# Side-chain variation in a minibinder against a Laroyevirus minor tail protein

An exposed β-strand poses a twofold chemical problem. Its backbone amides and carbonyls need well-aligned partners if they are to give up water, and its projecting side chains must be accommodated without disturbing that alignment. The site considered here, on the minor tail protein of an unclassified Laroyevirus, consists of such a strand and its neighbouring loops.

The target sequence, possibly one domain of the protein, is: MIRVELEVMPAARVAEDAVSASQLFPFPPRVGDALELESTGQRLTVKTATWMIPDHGDEEIYLHVRLI

The starting 87-residue minibinder is: GVRRYRLKGVLLEKYDGGSADIFFLDENGNVFARIRASTRATRAQIRAALDAARPAFAAEAPELSDAEVQRLVDAYFAFVMAKLAEN

The two are predicted to dock like this:
């Protein structure tokens, strides 16, 4: 399982909904993939996918995904 | 300041604050994957990030065998580690 931090880009936000969520994925989302948010029912597209290496060497990497 | 280092298909940008971006580019120059790290990132962390990104590389180059994709990822790892070590 891969930790993914989802961020909804401003242009895709509906009525001040949550702008981020942390979820576990069996496979990392890739740019161009479609994802459906449970909280809003929106079907959004992965615009960017960035592997984040935390500043502390003992913390695990995670994927930051921006949705549009 | 930003220092930029290029290998075909990859752009490494190092920033004055001790962070770096590694952009992976398709044939049109579009970013299909990215790694964000401090310049103090360990070899193990960089290796883990490249290994995790490997499926995206395979998807961008479907003509390559698994072994060819692995050699590309290994070449990127060597490049990134060499350029992160430069100061």
């Amino acid at each position: 399982m891969i930790r993914v931090e989802l961020e909804v880009m401003p242009a895709a936000r509906v009525a001040e909904d949550a702008v981020s969520a942390s979820q576990l994925f069996p496979f990392p989302p890739r740019v161009g993939d479609a994802l459906e948010l449970e909280s809003t029912g929106q079907r959004l597209t992965v615009k960017t996918a960035t592997w984040m290496i935390p500043d502390h060497g003992d913390e695990e990497i995670y994927l930051h995904v921006r949705l549009i | 300041g930003v220092r930029r280092y290029r290998l075909k298909g990859v752009l490494l940008e190092k920033y004055d604050g001790g962070s770096a971006d590694i952009f992976f580019l398709d044939e049109n120059g579009n970013v299909f994957a990215r790694i964000r790290a401090s310049t103090r990132a360990t070899r193990a962390q960089i290796r883990a990030a490249l290994d995790a990104a490997r499926p995206a590389f395979a998807a961008e180059a479907p003509e390559l065998s698994d072994a060819e994709v692995q050699r590309l990822v290994d070449a990127y790892f060597a490049f990134v580690m060499a350029k992160l070590a430069e100061n």

The binder's fourth strand pairs with the backbone of target A49, W51 and I53, while its first helix lies against target W51 and I53. Each round is compared with the parent sequence, meaning the best design up to that point. All structures and outcomes come from computational prediction and evaluation of the interface, and none is measured.

## Round 1: A61N

The binder is changed by A61N, and the predicted consequence is severely impaired binding. Binder A61 lies in a loop with no persistent target contact, yet the variant cannot be placed reliably on the target. The contacts do not explain this result.

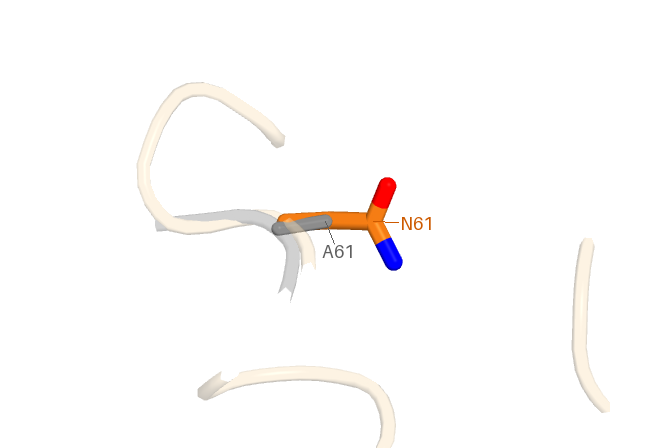
A61N is shown with the old side chain gray and the new one orange; target residues, blue in other close-ups, are too distant to appear. In every panel, a dashed line is a polar contact in that particular model; the discussion ignores those that don't recur across predictions.

## Round 2: F32V and Q45W

According to the structural model, F32V with Q45W greatly decreases binding. In the parent, strand residue F32 grazes target V31 and helix residue Q45 rests on target I53. The variant has no dependable binding geometry. The indole may be too large for its position, but its effect cannot be separated from that of the valine.

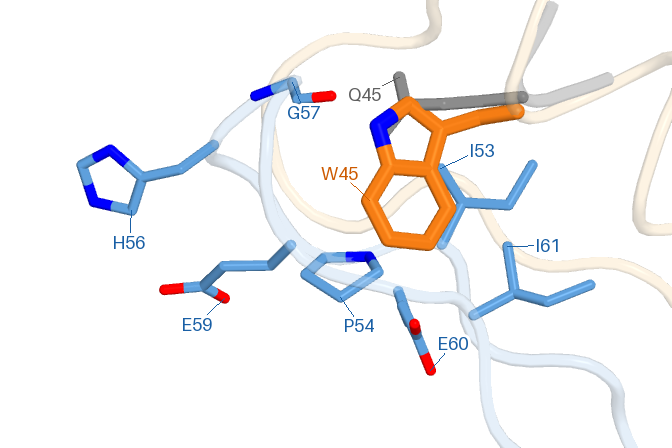
Q45W is overlaid on the parent's pose, near target I53, G57, E59 and I61.

## Round 3: A49S

When A49S is modelled, the complex is strongly destabilized. The methyl group of binder A49 sits against target I53, and with serine no convincing arrangement emerges. Since serine adds little volume, a plausible cost is the burial of a hydroxyl against hydrocarbon.

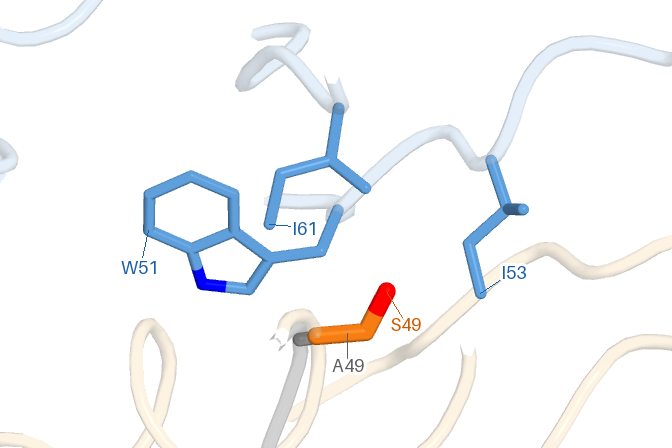
A49S is superimposed on the parent's pose beside target W51, I53 and I61.

## Round 4: A49W, A53Y and A59E

Together, A49W, A53Y and A59E may render the binder far less potent in predicted binding. In the parent helix, A49 meets target I53, while A53 and A59 only brush target W51 and R30, respectively. The variant's placement is uncertain. Aromatic rings in place of methyl groups could hold the helix away from the target.

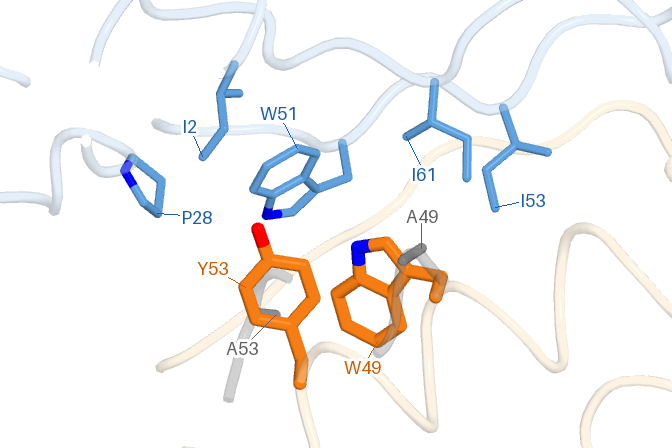
A49W and A53Y are shown with target I2, P28, W51, I53 and I61.

## Round 5: R34S

It seems from the prediction that the R34S variant binds more strongly than its parent. This strand position keeps its backbone hydrogen bonds to target A49 and W51, but where arginine leans on target T50, serine hydrogen-bonds to it. Further along, binder S38 gains hydrogen bonds to the backbone of target I53 and P54, while binder A37 loses contact with I53. A short hydroxyl side chain appears to suit the threonine and may let the pairing extend. R34S is carried forward.

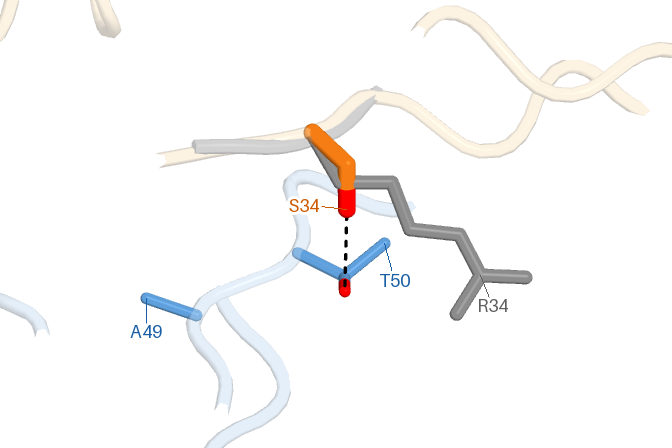
R34S is shown opposite target A49 and T50.

## Round 6: R40T, T42Q and I46E

With R40T, T42Q and I46E, the modelled complex seems much more loosely bound. Parent loop residues R40 and T42 contact target D55 and, faintly, G57, while helix residue I46 lies against target I53. No reliable complex is obtained. Removing a positive charge near aspartate and introducing a carboxylate beside isoleucine could both contribute.

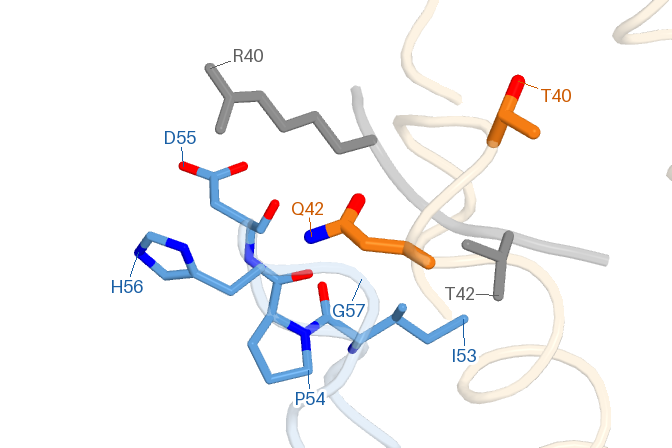
R40T and T42Q are overlaid on the parent's pose along target I53 to G57.

## Round 7: A49Y and A52N

The binder acquires A49Y and A52N, and a large loss of predicted binding follows. These helix alanines ordinarily touch target I53 and W51, respectively, whereas the variant's contacts cannot be assigned. Crowding by tyrosine and a polar amide against the target's indole are both possible causes.

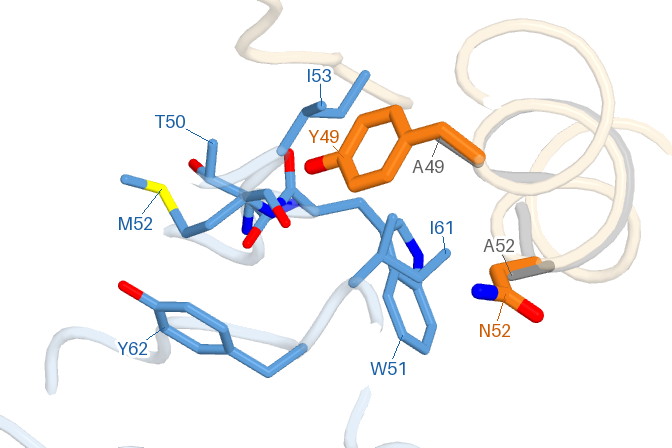
A49Y and A52N are laid onto the parent's pose near target W51, I53 and I61.

## Round 8: Q45Y

The structural model indicates that Q45Y sharply decreases binding. In the current parent, Q45 rests against target I53 and G57 and hydrogen-bonds to the backbone of target G57 and E59. Tyrosine leaves the binding mode unresolved. Its rigid ring probably cannot reproduce the flexible amide's fit to this loop, which would also accord with the earlier tryptophan variant.

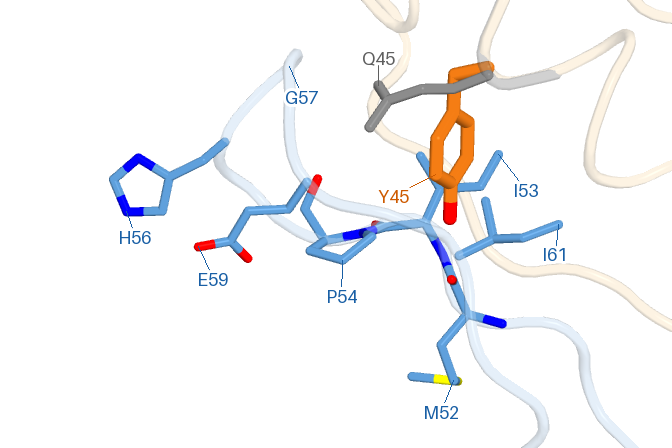
Q45Y is superimposed on the parent's pose beside target I53, G57 and E59.

## Round 9: I35W

Modelling I35W gives a greatly destabilized complex. Binder I35 projects from the pairing strand onto target I53, and the tryptophan variant finds no well-defined position. Hydrophobicity alone appears insufficient, perhaps because the indole cannot fit where strand, helix and target meet.

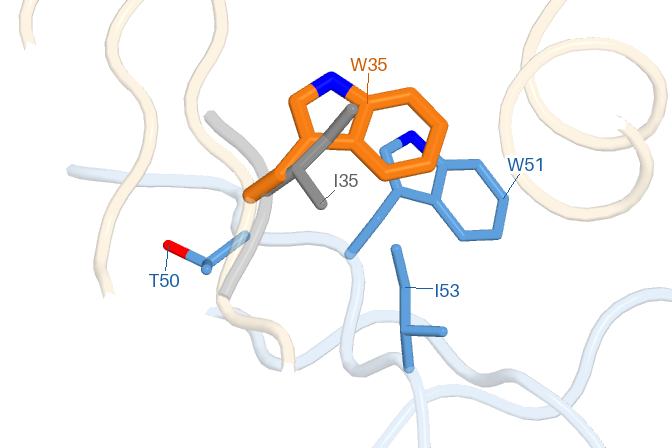
I35W is shown with target T50, W51 and I53.

## Round 10: R36L, A52G and A56F

R36L, A52G and A56F are expected to make the binder much less potent. On the strand, L36 preserves arginine's backbone bonds to target W51 and I53 and its contact with target M52. On the helix, G52 only skims target P28 and W51, giving up alanine's firmer contact with the indole. F56 covers target P28, P29 and R30, where alanine scarcely reaches R30.

Binder I35, A37 and A48 also gain contacts with target W51, I53 and I61, respectively, but binder S38 loses its hydrogen bonds. A broader interface is thus not necessarily a better one, and the added packing may fail to offset the lost interactions or glycine's tendency to loosen a helix.

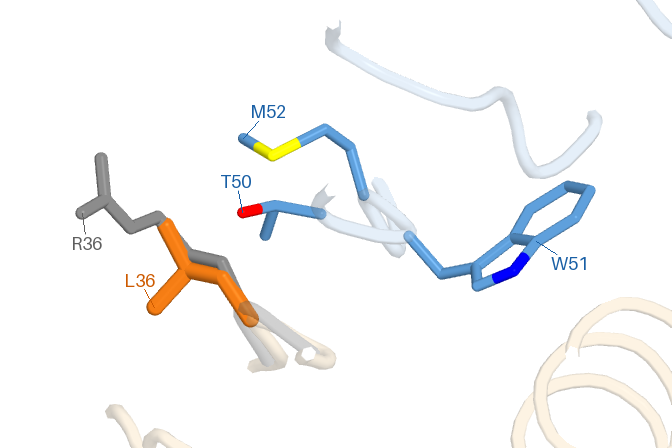
R36L is shown alongside target T50, W51 and M52.

## Round 11: A33F, R36M and T42Y

The variant carrying A33F, R36M and T42Y appears, by computation, to bind far less strongly than the parent. Binder R36 pairs with the target backbone and lies over target M52, while binder A33 and T42 lightly touch target A49 and G57. The new contacts are indeterminate. Methionine could in principle keep the backbone bonds, so the aromatic additions are plausible, though unproven, causes.

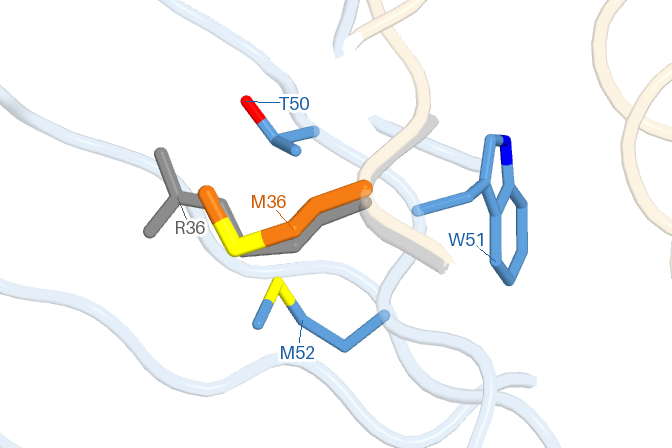
R36M is shown across from target T50, W51 and M52.

## Round 12: I35V, T39R and A41F

With I35V, T39R and A41F, the predicted complex seems far looser. Binder I35 and loop residue A41 both abut target I53, and binder T39 grazes target D55. The variant has no trustworthy placement. Shrinking one neighbour of I53 while enlarging another may spoil the fit around it.

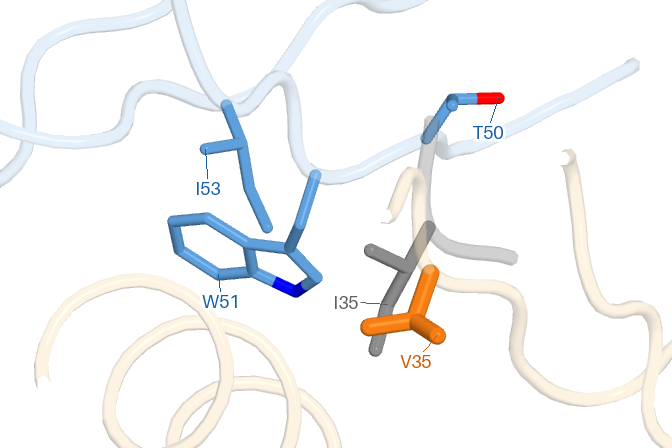
I35V is overlaid on the parent's pose near target T50, W51 and I53.

## Round 13: S34V, R40A and A52Y

The binder is changed by S34V, R40A and A52Y, and predicted binding is impaired. Valine retains the strand pairing but replaces serine's hydrogen bond to target T50 with simple packing. Binder A40 still touches target D55, and Y52 extends beyond target W51 to I2 and I61.

Binder Q45 gains contact with target I61, and the backbone of binder P55 bonds to target R30, but binder I46 and A49 both separate from target I53. The tyrosine may displace the helix, compounding the loss of the serine hydroxyl.

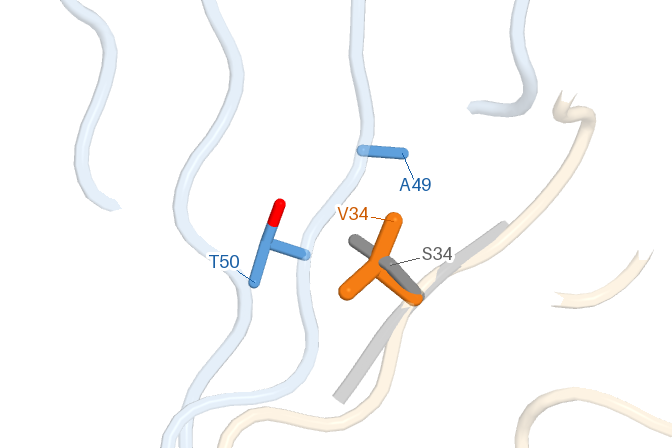
S34V is shown facing target A49 and T50.

## Round 14: Q45P, A52W and P55E

According to the model, Q45P, A52W and P55E together decrease binding greatly. In the parent helix, Q45 bonds to the target loop, A52 meets target W51, and P55 brushes target R30. No credible arrangement is found for the variant. Proline removes the side-chain amide and could distort the helix, while tryptophan may crowd W51.

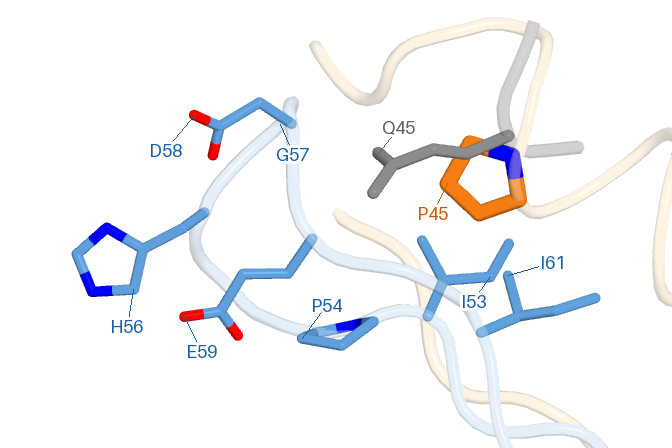
Q45P is laid onto the parent's pose beside target I53, G57 and E59.

## Round 15: F32I and A33Y

When F32I and A33Y are modelled, the complex is severely destabilized. The original strand residues make only glancing contacts with target V31 and A49, respectively, and the variant cannot be positioned with confidence. Such marginal contacts do not account for the loss, although round 11 also places a ring at binder position 33.

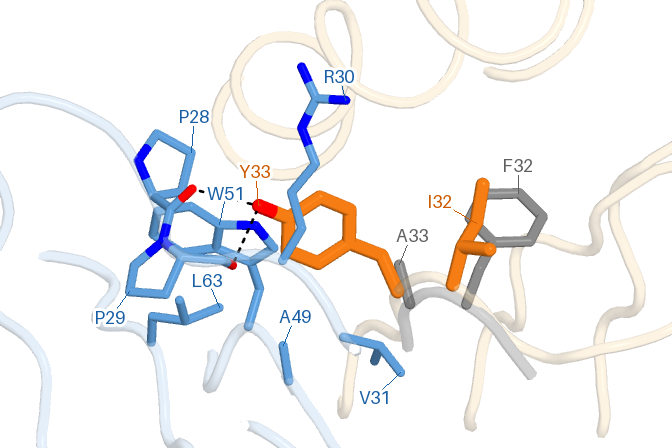
A33Y and F32I are shown with target residues including V31, A49 and W51.

## Round 16: F32L and A48Q

F32L and A48Q may render the binder more potent than its parent, as judged by prediction. Leucine grazes target V31 much as phenylalanine does. On the helix, Q48 settles against target I61, which alanine hardly reaches, although binder I46 loses contact with target I53. Glutamine's methylene groups offer a reasonable explanation, but neither mutation is tested alone. Both enter the parent sequence.

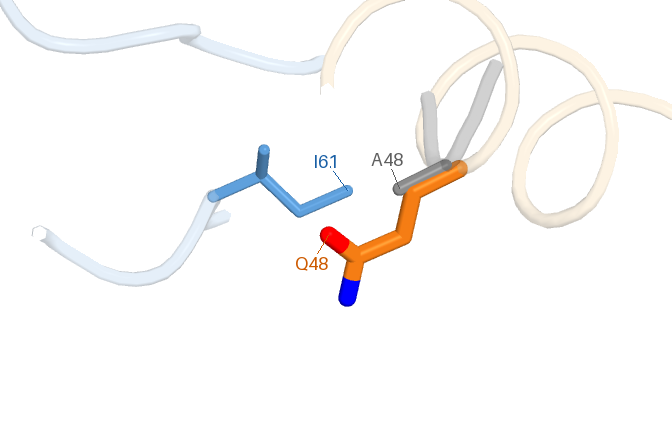
A48Q is shown next to target I61.

## Round 17: A49L and A53E

The A49L and A53E variant is predicted to bind much less strongly than its parent. Binder A49 contacts target I53 and binder A53 skims target W51, whereas the variant adopts no reliable orientation. Leucine preserves nonpolar character, so its size may be the difficulty, though glutamate near the indole could also be costly.

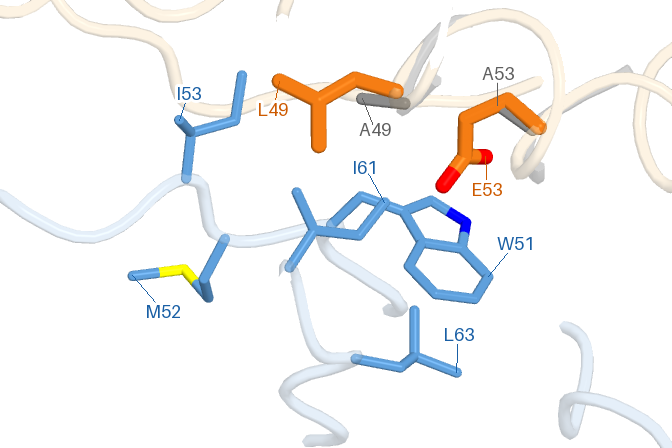
A49L and A53E are superimposed on the parent's pose near target W51, I53 and I61.

## Round 18: L32F, A52L and F57I

With L32F, A52L and F57I, the computed complex seems more tightly bound. Binder L52 keeps alanine's contact with target W51 and also reaches target I61. The restored F32 remains peripheral at target V31, and helix position 57 has no persistent target contact with either side chain. Binder A37 regains target I53 as binder S38 loses its hydrogen bonds. Leucine's bridging of nonpolar residues may underlie the gain, but the other mutations could contribute. All three are carried forward.

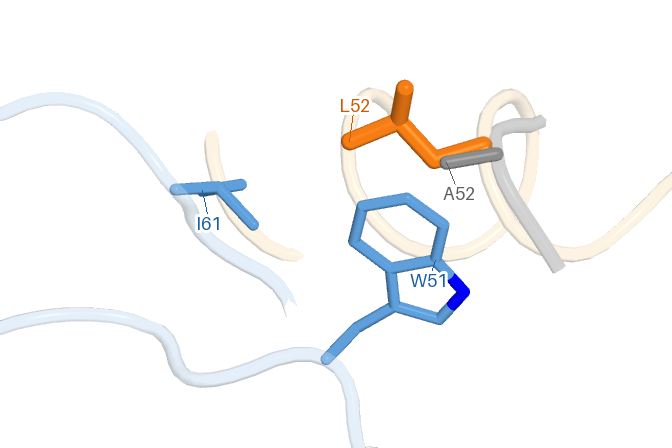
A52L is shown with target W51 and I61.

## Round 19: L52I

The binder is changed by L52I, and predicted binding suffers greatly. Isoleucine still touches target W51 but no longer reaches target I61, and binder A49 loses target I53. Because the side chains are isomers, the result points to shape: branching close to the backbone probably alters both the reach of the residue and the seating of the helix.

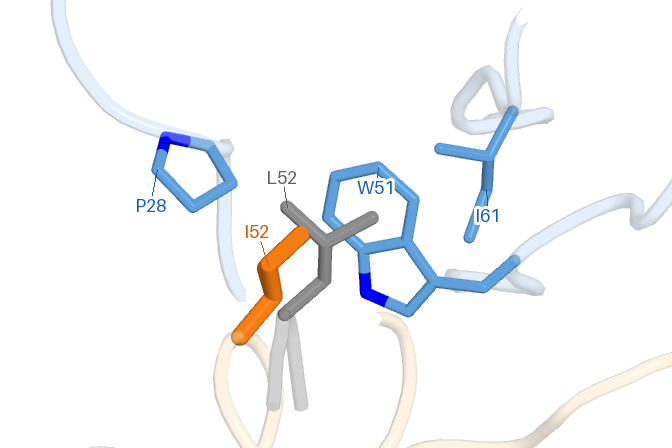
L52I is shown among target P28, W51 and I61.

## R34S, A48Q, A52L and F57I in combination

The best design overall is that of round 18, which differs from the start by R34S, A48Q, A52L and F57I. Its predicted binding is far better than that of the starting design, and its interface is modelled with confidence.

Its sequence is: GVRRYRLKGVLLEKYDGGSADIFFLDENGNVFASIRASTRATRAQIRQALDLARPAIAAEAPELSDAEVQRLVDAYFAFVMAKLAEN

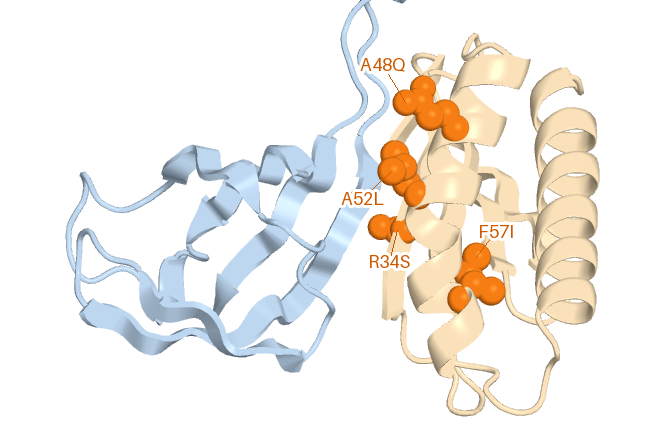
The whole final complex is shown with the target pale blue, the binder pale orange and side chains that differ from the start as orange spheres.

The predictions favor a binder that pairs with the target backbone through positions 34 and 36 and covers target W51, I53 and I61 with closely fitting side chains. Serine suits binder position 34, opposite target T50, while binder R36 lies over target M52. Around target I53, the preferred binder residues are isoleucine at 35, alanine at 37 and 49, and glutamine at 45. On the binder helix, glutamine at 48 reaches target I61, and leucine at 52 spans target W51 and I61.

Single mutations argue against tryptophan at binder position 35, tyrosine at 45, serine at 49, isoleucine at 52 and, for unexplained reasons, asparagine at 61. Combined mutations suggest, less directly, avoiding bulk at 49, aromatic rings at 33 and 52, and charge at 46. Added contact appears useful chiefly when it preserves the strand pairing and keeps binder A49 against target I53.